# Substitutions in a minibinder against a Comamonas transcriptional regulator

The target is a helix-turn-helix transcriptional regulator from Comamonas, or possibly one domain of it.

Target sequence: MEAELQALRAEVGALKEAVTLMARIKGERLTTAQVEERIGRTRQTIMAMVRRGDFPEPCKDGRWLLSDILEWEADKKR

Starting binder: MSIADLKAIVAILKSGVKVLKDMVEAELAHPEKYSKATVRKLKNQYAELSKSGARLDSVQARLDKLEANQ

In silico complex, binder last:
Amino acid sequence: MEAELQALRAEVGALKEAVTLMARIKGERLTTAQVEERIGRTRQTIMAMVRRGDFPEPCKDGRWLLSDILEWEADKKR
Amino acid sequence: MSIADLKAIVAILKSGVKVLKDMVEAELAHPEKYSKATVRKLKNQYAELSKSGARLDSVQARLDKLEANQ
């Protein structure tokens, strides 16, 4: 029981690193609309979160790196 | 970290894998736009993403089993 849970925590950690690395290599970006849909928040709320330091900064083009979004989502679930 | 927390992270990662696979699949639909080396790189990326997806499916099943035994 406890050993299996620890193994699963490690495997999830390894998969998080592998997936976010691939996302970073690909440089995939999400539009504001895609982030709104994914996070379930309005643009206004998301931008307020960015100003507070509670959400990742968008790139210069106003889009977000998928890798940053995935890391933020996973850290929030901790 | 709870089983529920891990399941939520797995769902997030599976969603990420889907986005990345769709991107690479769209690129591979037009291989004439790329060098031969780039097409091979894209195929390798697709394979790696598929492997990560399979690992996520396995972890999901193991988490479900562990949760059922609580």

Every structure and every change in binding described here comes from computation, not from measurement.

## The surface around target M22 and K26

Mutant 1. What does V24I/Q45E, with a substitution in each binder helix, do to the starting design?

Result: Predicted affinity is higher. Binder E45 rests against target M22 and K26 as glutamine does, but the hydrogen bond to that lysine becomes a salt bridge. Binder I24 only grazes the same lysine, where valine makes firmer contact. The charge pair is a plausible source of the gain, though neither substitution is tested alone. Both pass into the running best.

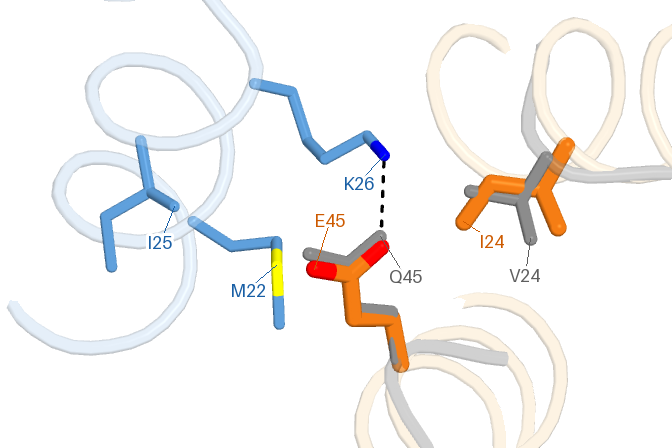
Binder Q45E and V24I beside target M22, I25 and K26, with old side chains in gray, new ones in orange and target residues in blue. Only one of the repeated predictions is pictured each time, with dashes for its possible hydrogen bonds; the text goes by what most predictions agree on, which may be fewer bonds.

Mutant 2. How does L20I/N69I, in the first helix and at the end of the second, compare with the running best?

Result: Predicted binding is essentially unchanged. Binder I20 keeps the leucine's contacts with target M22, A23 and L66 but no longer reaches target K26. Binder I69 settles against target M1, which asparagine hardly meets. These changes may offset each other, or both may matter little. Neither is kept.

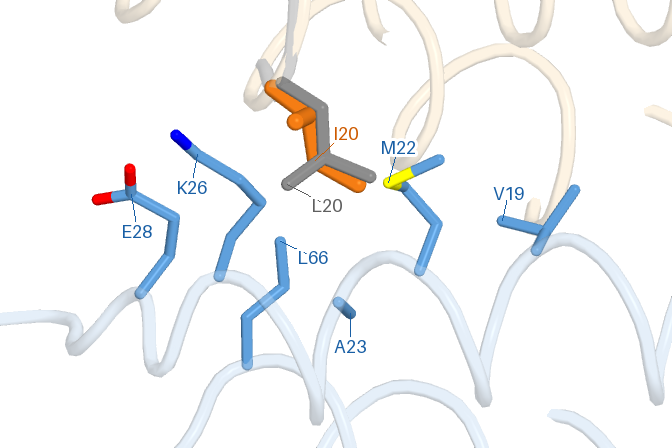
Binder L20I among target V19, M22, A23, K26, E28 and L66.

Mutant 3. What happens with E45Y/S52L, both in the binder's second helix?

Result: The mutant comes out far behind in the prediction and is dropped. No reliable placement on the target emerges, so its contacts cannot be read. Tyrosine gives up the charge that pairs with target K26, and leucine replaces a small serine lying just off target L15, A18 and V19. Crowding at either position is a possible cause.

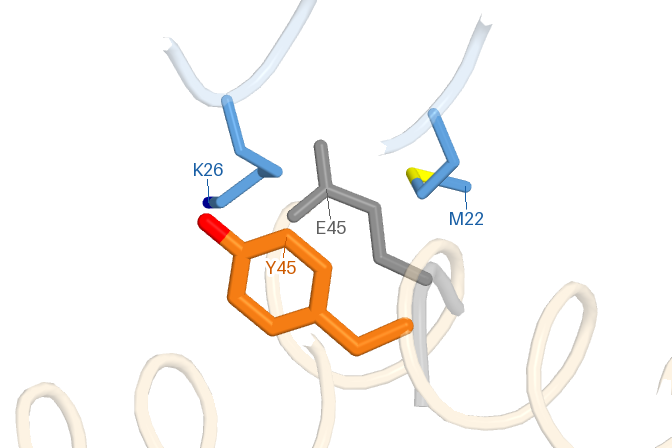
Binder E45Y near target M22 and K26, with the mutant overlaid on the earlier design's pose.

## Target R38 and the long N-terminal helix

Mutant 4. S15E/L56F puts an acid in the first helix and an aromatic ring in the second. How does it fare?

Result: The modelled interface deteriorates sharply, and the running best stands. The hydrogen bond from binder S15 to target R38 is lost, and glutamate makes no salt bridge in its place. Binder F56 retains target L15 and adds target V19, but binder L13 loses target L15, and binder I9 loses target A74 and K77. The ring may displace neighboring packing, although its effect cannot be separated from the glutamate's.

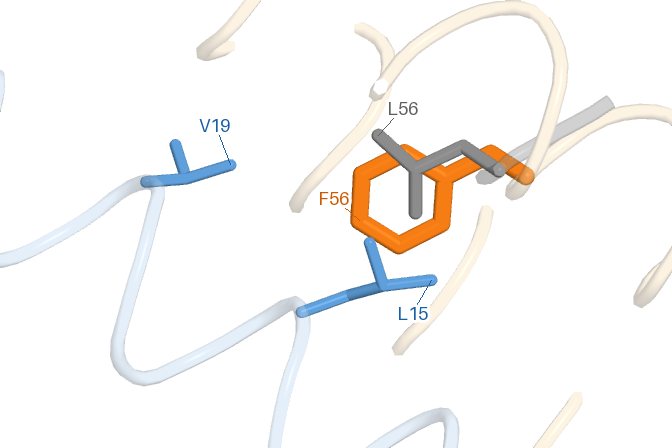
Binder L56F with target L15 and V19.

Mutant 5. What is the effect of M1P alone, at the binder's N-terminus?

Result: Predicted affinity stays about level. The hydrogen bond to target R9 comes from the binder's backbone and survives the substitution, while proline adds some packing against the same arginine. This side chain seems to matter little, and methionine stays.

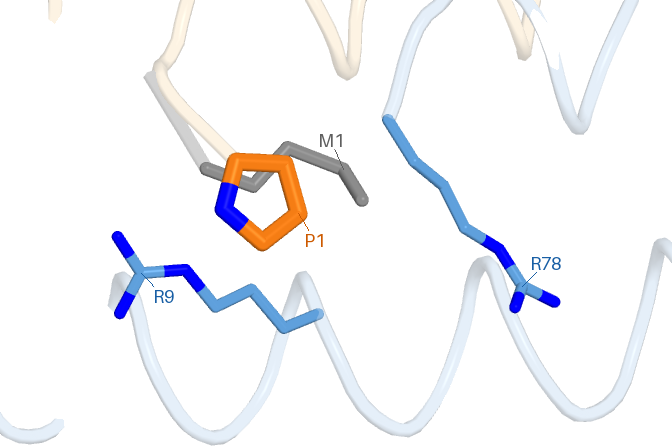
Binder M1P with target R9 and R78.

Mutant 6. Where does S15D/L66Y, midway along the first helix and late in the second, place the design?

Result: Predicted binding is reduced, so neither substitution is kept. Binder D15 turns the serine's hydrogen bond with target R38 into a salt bridge. Binder Y66 still meets target E4, L5 and L8 but trades target M1 for E2. Elsewhere, binder I9 loses target K77, and binder V59 loses target L8. The disturbed packing may outweigh whatever the new charge pair offers.

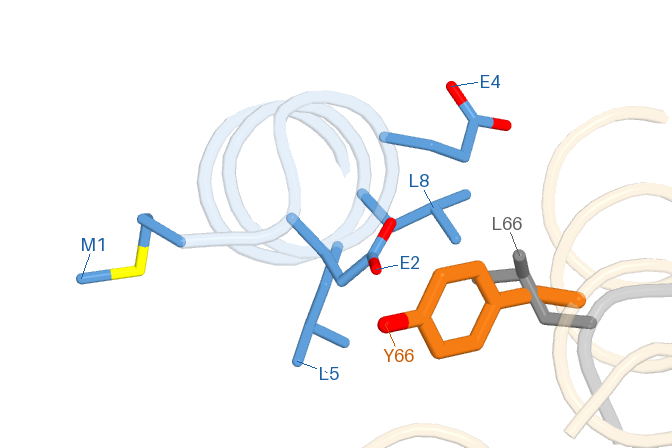
Binder L66Y beside target M1, E2, E4, L5 and L8.

Mutant 7. What follows from I12L/R62Y, in the first and second helices respectively?

Result: The pair is predicted to impair binding severely and is set aside. Binder L12 keeps target E73 but loses target K77. Binder Y62 still lies against target L8, yet offers target E4 a hydrogen bond and packing instead of arginine's salt bridge. Binder I9, V59 and L66 also lose target A74, L8 and L5, respectively. The missing charge could explain this loosening, but so could the altered branching at position 12.

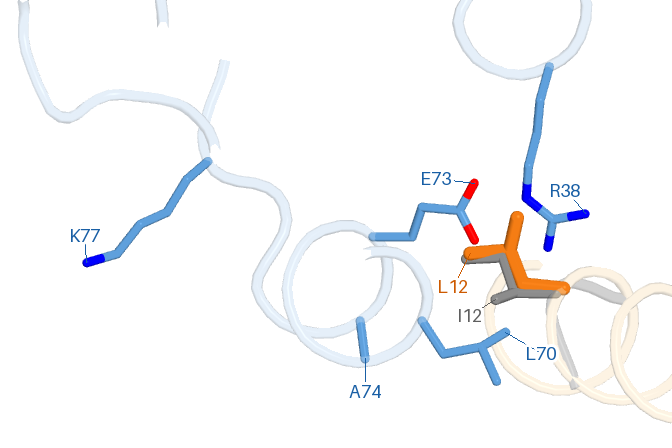
Binder I12L among target R38, L70, E73, A74 and K77.

Mutant 8. How does the design respond to L6Q/R62F, early in the first helix and late in the second?

Result: Predicted affinity is much lower, and the binder adopts a different pose. Binder L6 lies against target R9 and V12, whereas the polar glutamine finds no lasting partner. Binder F62 touches target E4 but cannot pair with its charge, and it loses target L8. Both original residues may help hold the binder in register, and both are retained.

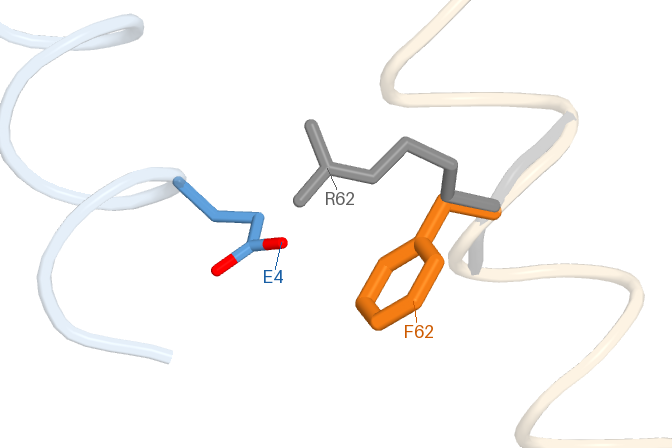
Binder R62F near target E4, with the old binder overlaid on the new pose.

Mutant 9. What does M1P/R55S do, combining the terminal proline with a shorter side chain in the second helix?

Result: The prediction puts it about even with the running best, which stays. Binder P1 again keeps the backbone bond to target R9. Binder S55 still touches target L15 but loses arginine's salt bridge to target E11, which binder R62 picks up, perhaps in compensation. Binder I12 gains target L70, while binder I9 and L66 lose target K77 and M1, respectively.

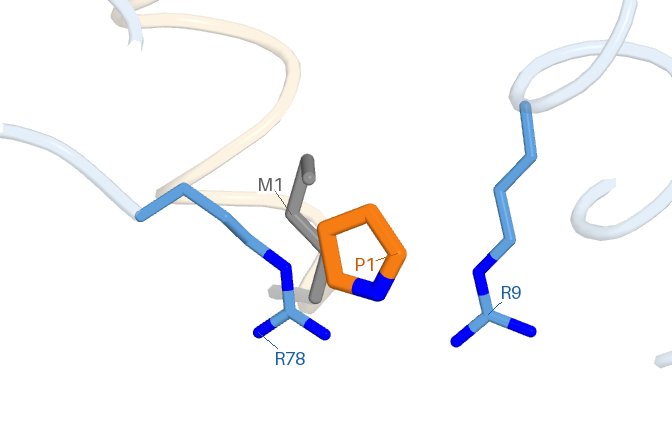
Binder M1P shown alongside target R9 and R78.

Mutant 10. What about M1P/L13Q, which pairs that proline with a polar residue in the first helix?

Result: There is little change in predicted binding, and the mutant is not carried forward. Proline behaves as before. Binder Q13 keeps target K16 but gives up the leucine's contacts with target L15 and V19. Binder I9 shifts from target A74 and K77 to K16, while binder V10 gains target V12 and binder I12 gains target L70. This repacking may make up for the lost hydrophobic contact.

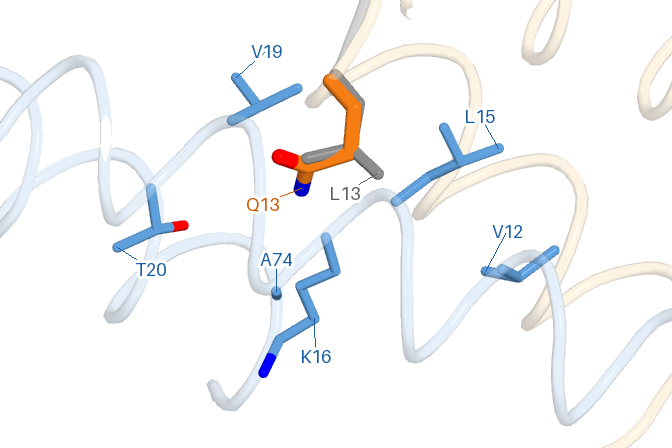
Binder L13Q among target V12, L15, K16, V19, T20 and A74.

## Along the target helix from K26 to M1

Mutant 11. How does E45M, in the second helix, compare with the running best?

Result: The modelled interface improves, and M45 joins the running best. Methionine gives up the salt bridge but still lies against target M22 and K26, and it also reaches target I25. Binder I24 gains target K26 as binder M23 loses it, and binder L20 loses target M22. As the only substitution, E45M earns the credit. A flexible nonpolar chain probably suits this patch, including the lysine's hydrocarbon stem, better than an acid does.

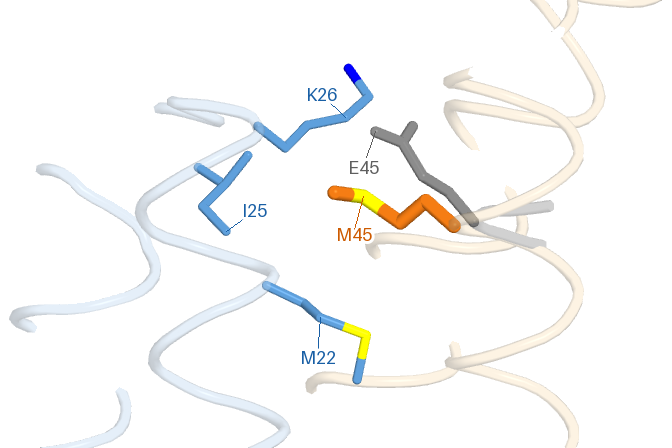
Binder E45M with target M22, I25 and K26.

Mutant 12. What comes of L6F/L13K, both on the binder's first helix?

Result: Predicted binding is greatly reduced, and no dependable bound arrangement is found. In the running best, binder L6 covers target R9 and V12, and binder L13 covers target L15, K16 and V19. Glutamine is tolerated at position 13, so losing that leucine is unlikely to be the whole explanation. A positive charge beside target K16, a bulky ring at binder position 6, or both may be responsible. The leucines stay.

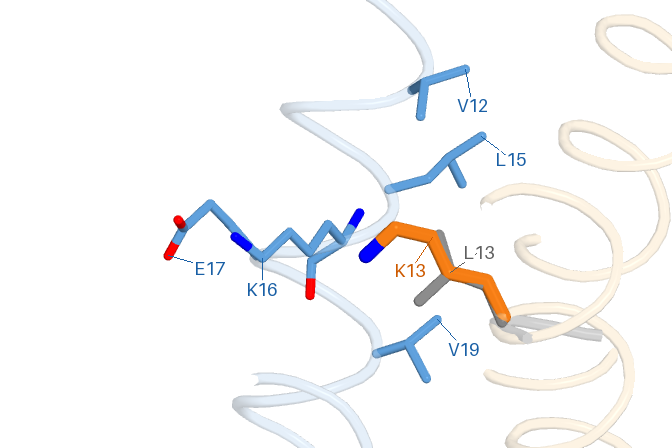
Binder L13K near target V12, L15, K16, E17 and V19, with the mutant overlaid on the earlier design's pose.

Mutant 13. What does R55T, in the second helix, do on its own?

Result: Predicted affinity hardly moves, and arginine is retained. Like serine, binder T55 keeps target L15 and loses the salt bridge to target E11, which binder R62 again takes over. Binder L20 also gains target E28. The charge at position 55 appears dispensable, at least with another arginine nearby.

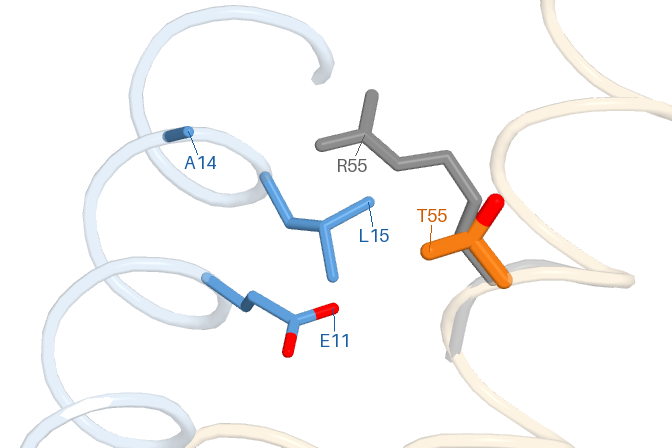
Binder R55T beside target E11, A14 and L15.

Mutant 14. M1D/Q70M alters both ends of the binder. What is the outcome?

Result: The mutant finishes roughly level in the prediction and is not adopted. Binder D1 preserves the backbone hydrogen bond to target R9 without forming a salt bridge. Binder Q70 only brushes target M1, and methionine there makes no consistent contact. Neither terminal side chain seems to contribute much.

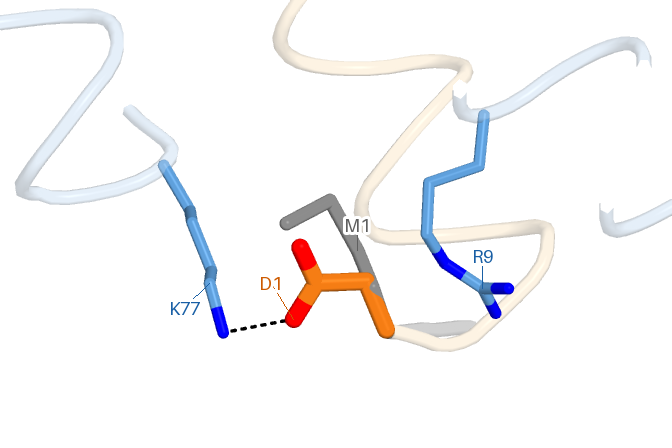
Binder M1D with target R9 and K77.

## The target's C-terminal helix

Mutant 15. How does I12W/R62W, with a tryptophan in each helix, fare?

Result: Predicted affinity is far lower, and the running best stands. Binder I12 touches target E73, whereas W12 hydrogen-bonds to it and spreads over target K16, L70, A74 and K77 as well. Binder W62 meets target E4 and L8 without the salt bridge. Binder I9, I24 and L66 lose target A74, K26 and L5, respectively. The lost arginine, shared with mutants 7 and 8, is a likely contributor, and broader contact at position 12 does not rescue the pair.

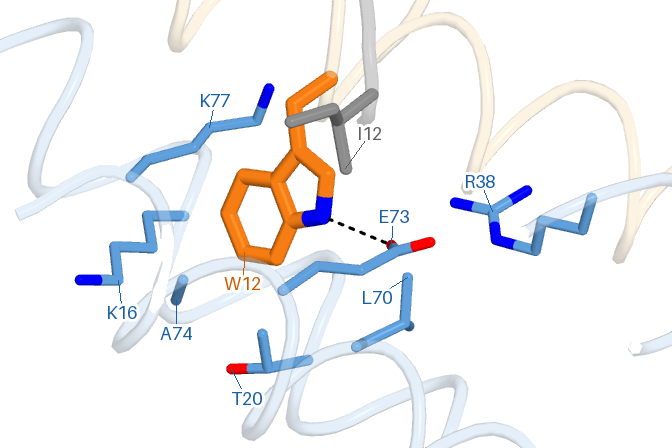
Binder I12W among target K16, T20, R38, L70, E73, A74 and K77.

Mutant 16. V17A/V19I shrinks one side chain of the first helix and enlarges another. What happens?

Result: This mutant comes out ahead in the prediction and becomes the running best. Binder A17 largely withdraws from target V19, while binder I19 keeps the valine's contact with target L66. Binder L20 gains target E28, and binder E48 gains target M22. Redistributing bulk may let the helices settle more favorably, but neither substitution can be credited separately.

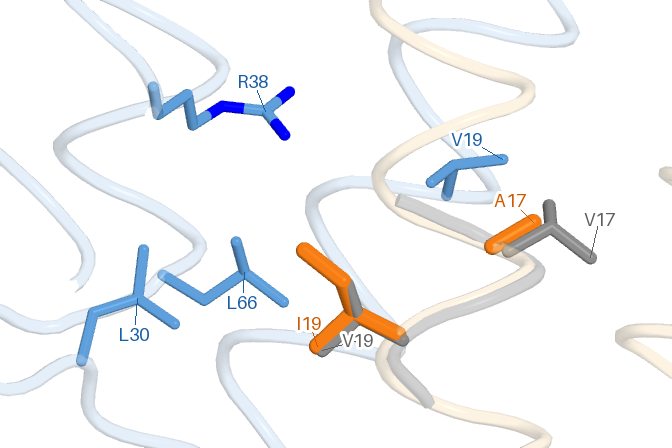
Binder V19I and V17A with target V19, L30, R38 and L66.

## The target face opposite the binder's second helix

Mutant 17. What is the effect of E27L/M45K, late in the first helix and early in the second?

Result: The modelled interface deteriorates greatly, and the pair is dropped. Binder L27 removes an acid close to the like-charged target E28, but also forfeits the salt bridge to target K26. Binder K45 only skims target M22 and I25, and it may be repelled by target K26. Binder I24 loses that lysine, and binder E48 loses target M22, although binder L20 regains it. Both substitutions make the binder more positive near a target lysine, a plausible reason for the decline.

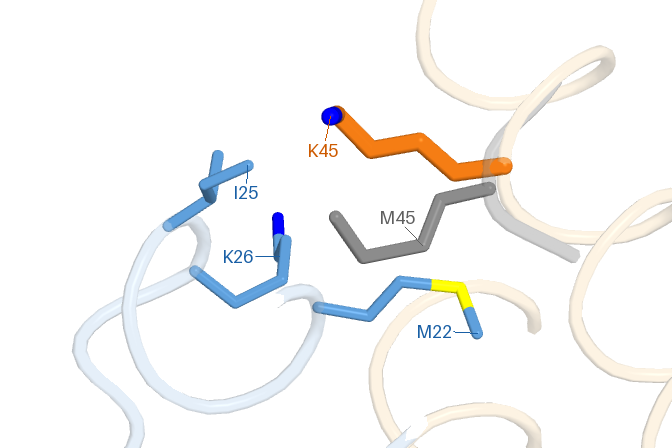
Binder M45K beside target M22, I25 and K26.

Mutant 18. How does S52V/L56P, in the middle of the second helix, compare?

Result: It is predicted to impair binding heavily and is not kept. Binder V52, like serine, makes only glancing contact. Binder P56 loses the leucine's hold on target L15, while binder M45 loses target I25 and binder V59 loses target L8. Proline lacks the amide hydrogen needed for helical hydrogen bonding, so a distorted helix could explain losses on both sides, though valine may contribute.

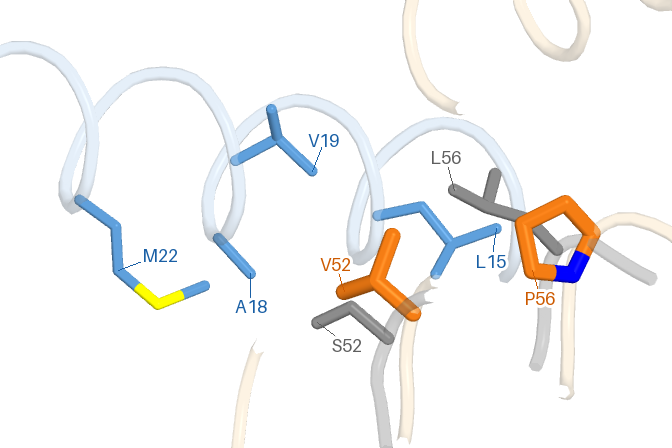
Binder S52V and L56P with target L15, A18, V19 and M22.

Mutant 19. What does L56F/R62G, also within the second helix, do?

Result: Predicted binding is much reduced and the pose changes, so the running best stays. Binder F56 lies against target L8 and E11 instead of L15. Binder G62 has no side chain to pair with target E4 or cover target L8, and glycine also tends to destabilize helices. Both positions feature in earlier steep declines, so either substitution could be responsible.

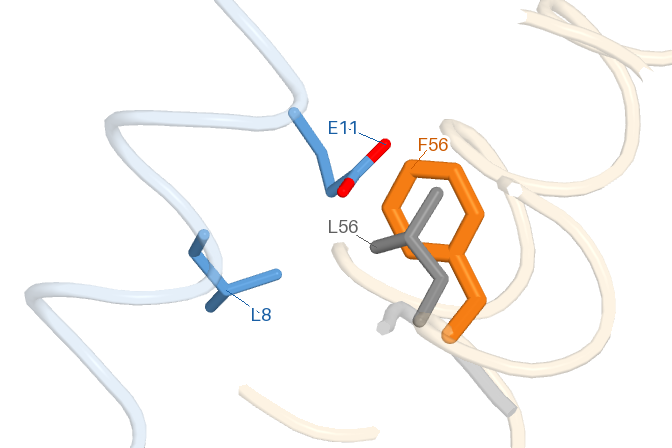
Binder L56F near target L8 and E11, with the old binder overlaid on the new pose.

## The whole interface

The best design overall is mutant 16, which differs from the start by V17A/V19I/V24I/Q45M. Its predicted affinity is far higher than the starting binder's, and its interface is modelled with confidence.

Final binder: MSIADLKAIVAILKSGAKILKDMIEAELAHPEKYSKATVRKLKNMYAELSKSGARLDSVQARLDKLEANQ

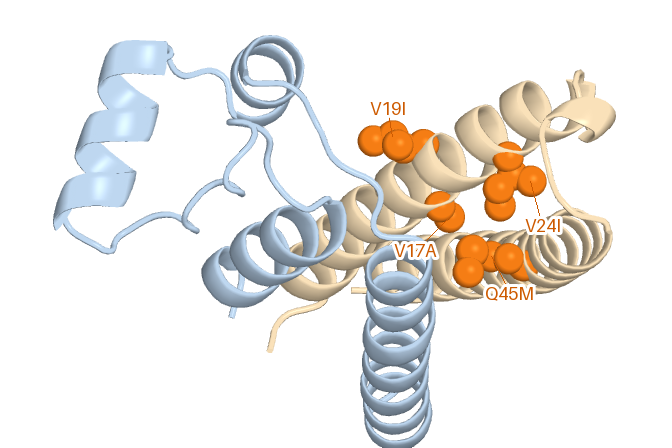
The whole final complex, with the target in pale blue, the binder in pale orange and side chains that differ from the start as orange spheres.

The predictions favor a mostly aliphatic face along the target's N-terminal helix. Binder L6 and I9 cover target V12, binder L13 and L56 cover target L15, and binder V59, L63 and L66 gather around target L8. At target M22, I25 and K26, the preferred residue among those tried is a flexible, nonpolar methionine at binder position 45, with binder L20, M23, I24 and L49 packing nearby. A small A17 and a larger I19 on the binder are favored as a pair, the latter facing target L66.

Among polar contacts, the predictions favor keeping binder R62 opposite target E4, binder E27 opposite target K26, and binder S15 opposite target R38. Every mutant lacking R62 falls far behind, although each of these three residues is only ever replaced alongside another substitution. Binder positions 1, 55, 69 and 70 tolerate the replacements tried, and position 13 accepts glutamine.

The predictions argue against proline within the second helix and against added positive charge near target K16 or K26. They also disfavor every mutant with an aromatic ring at binder position 6, 12, 45, 56, 62 or 66, though all these cautions rest on paired substitutions. Overall, they favor moderately sized nonpolar side chains that preserve their neighbors' packing, with the polar partners of target E4, K26 and R38 left in place.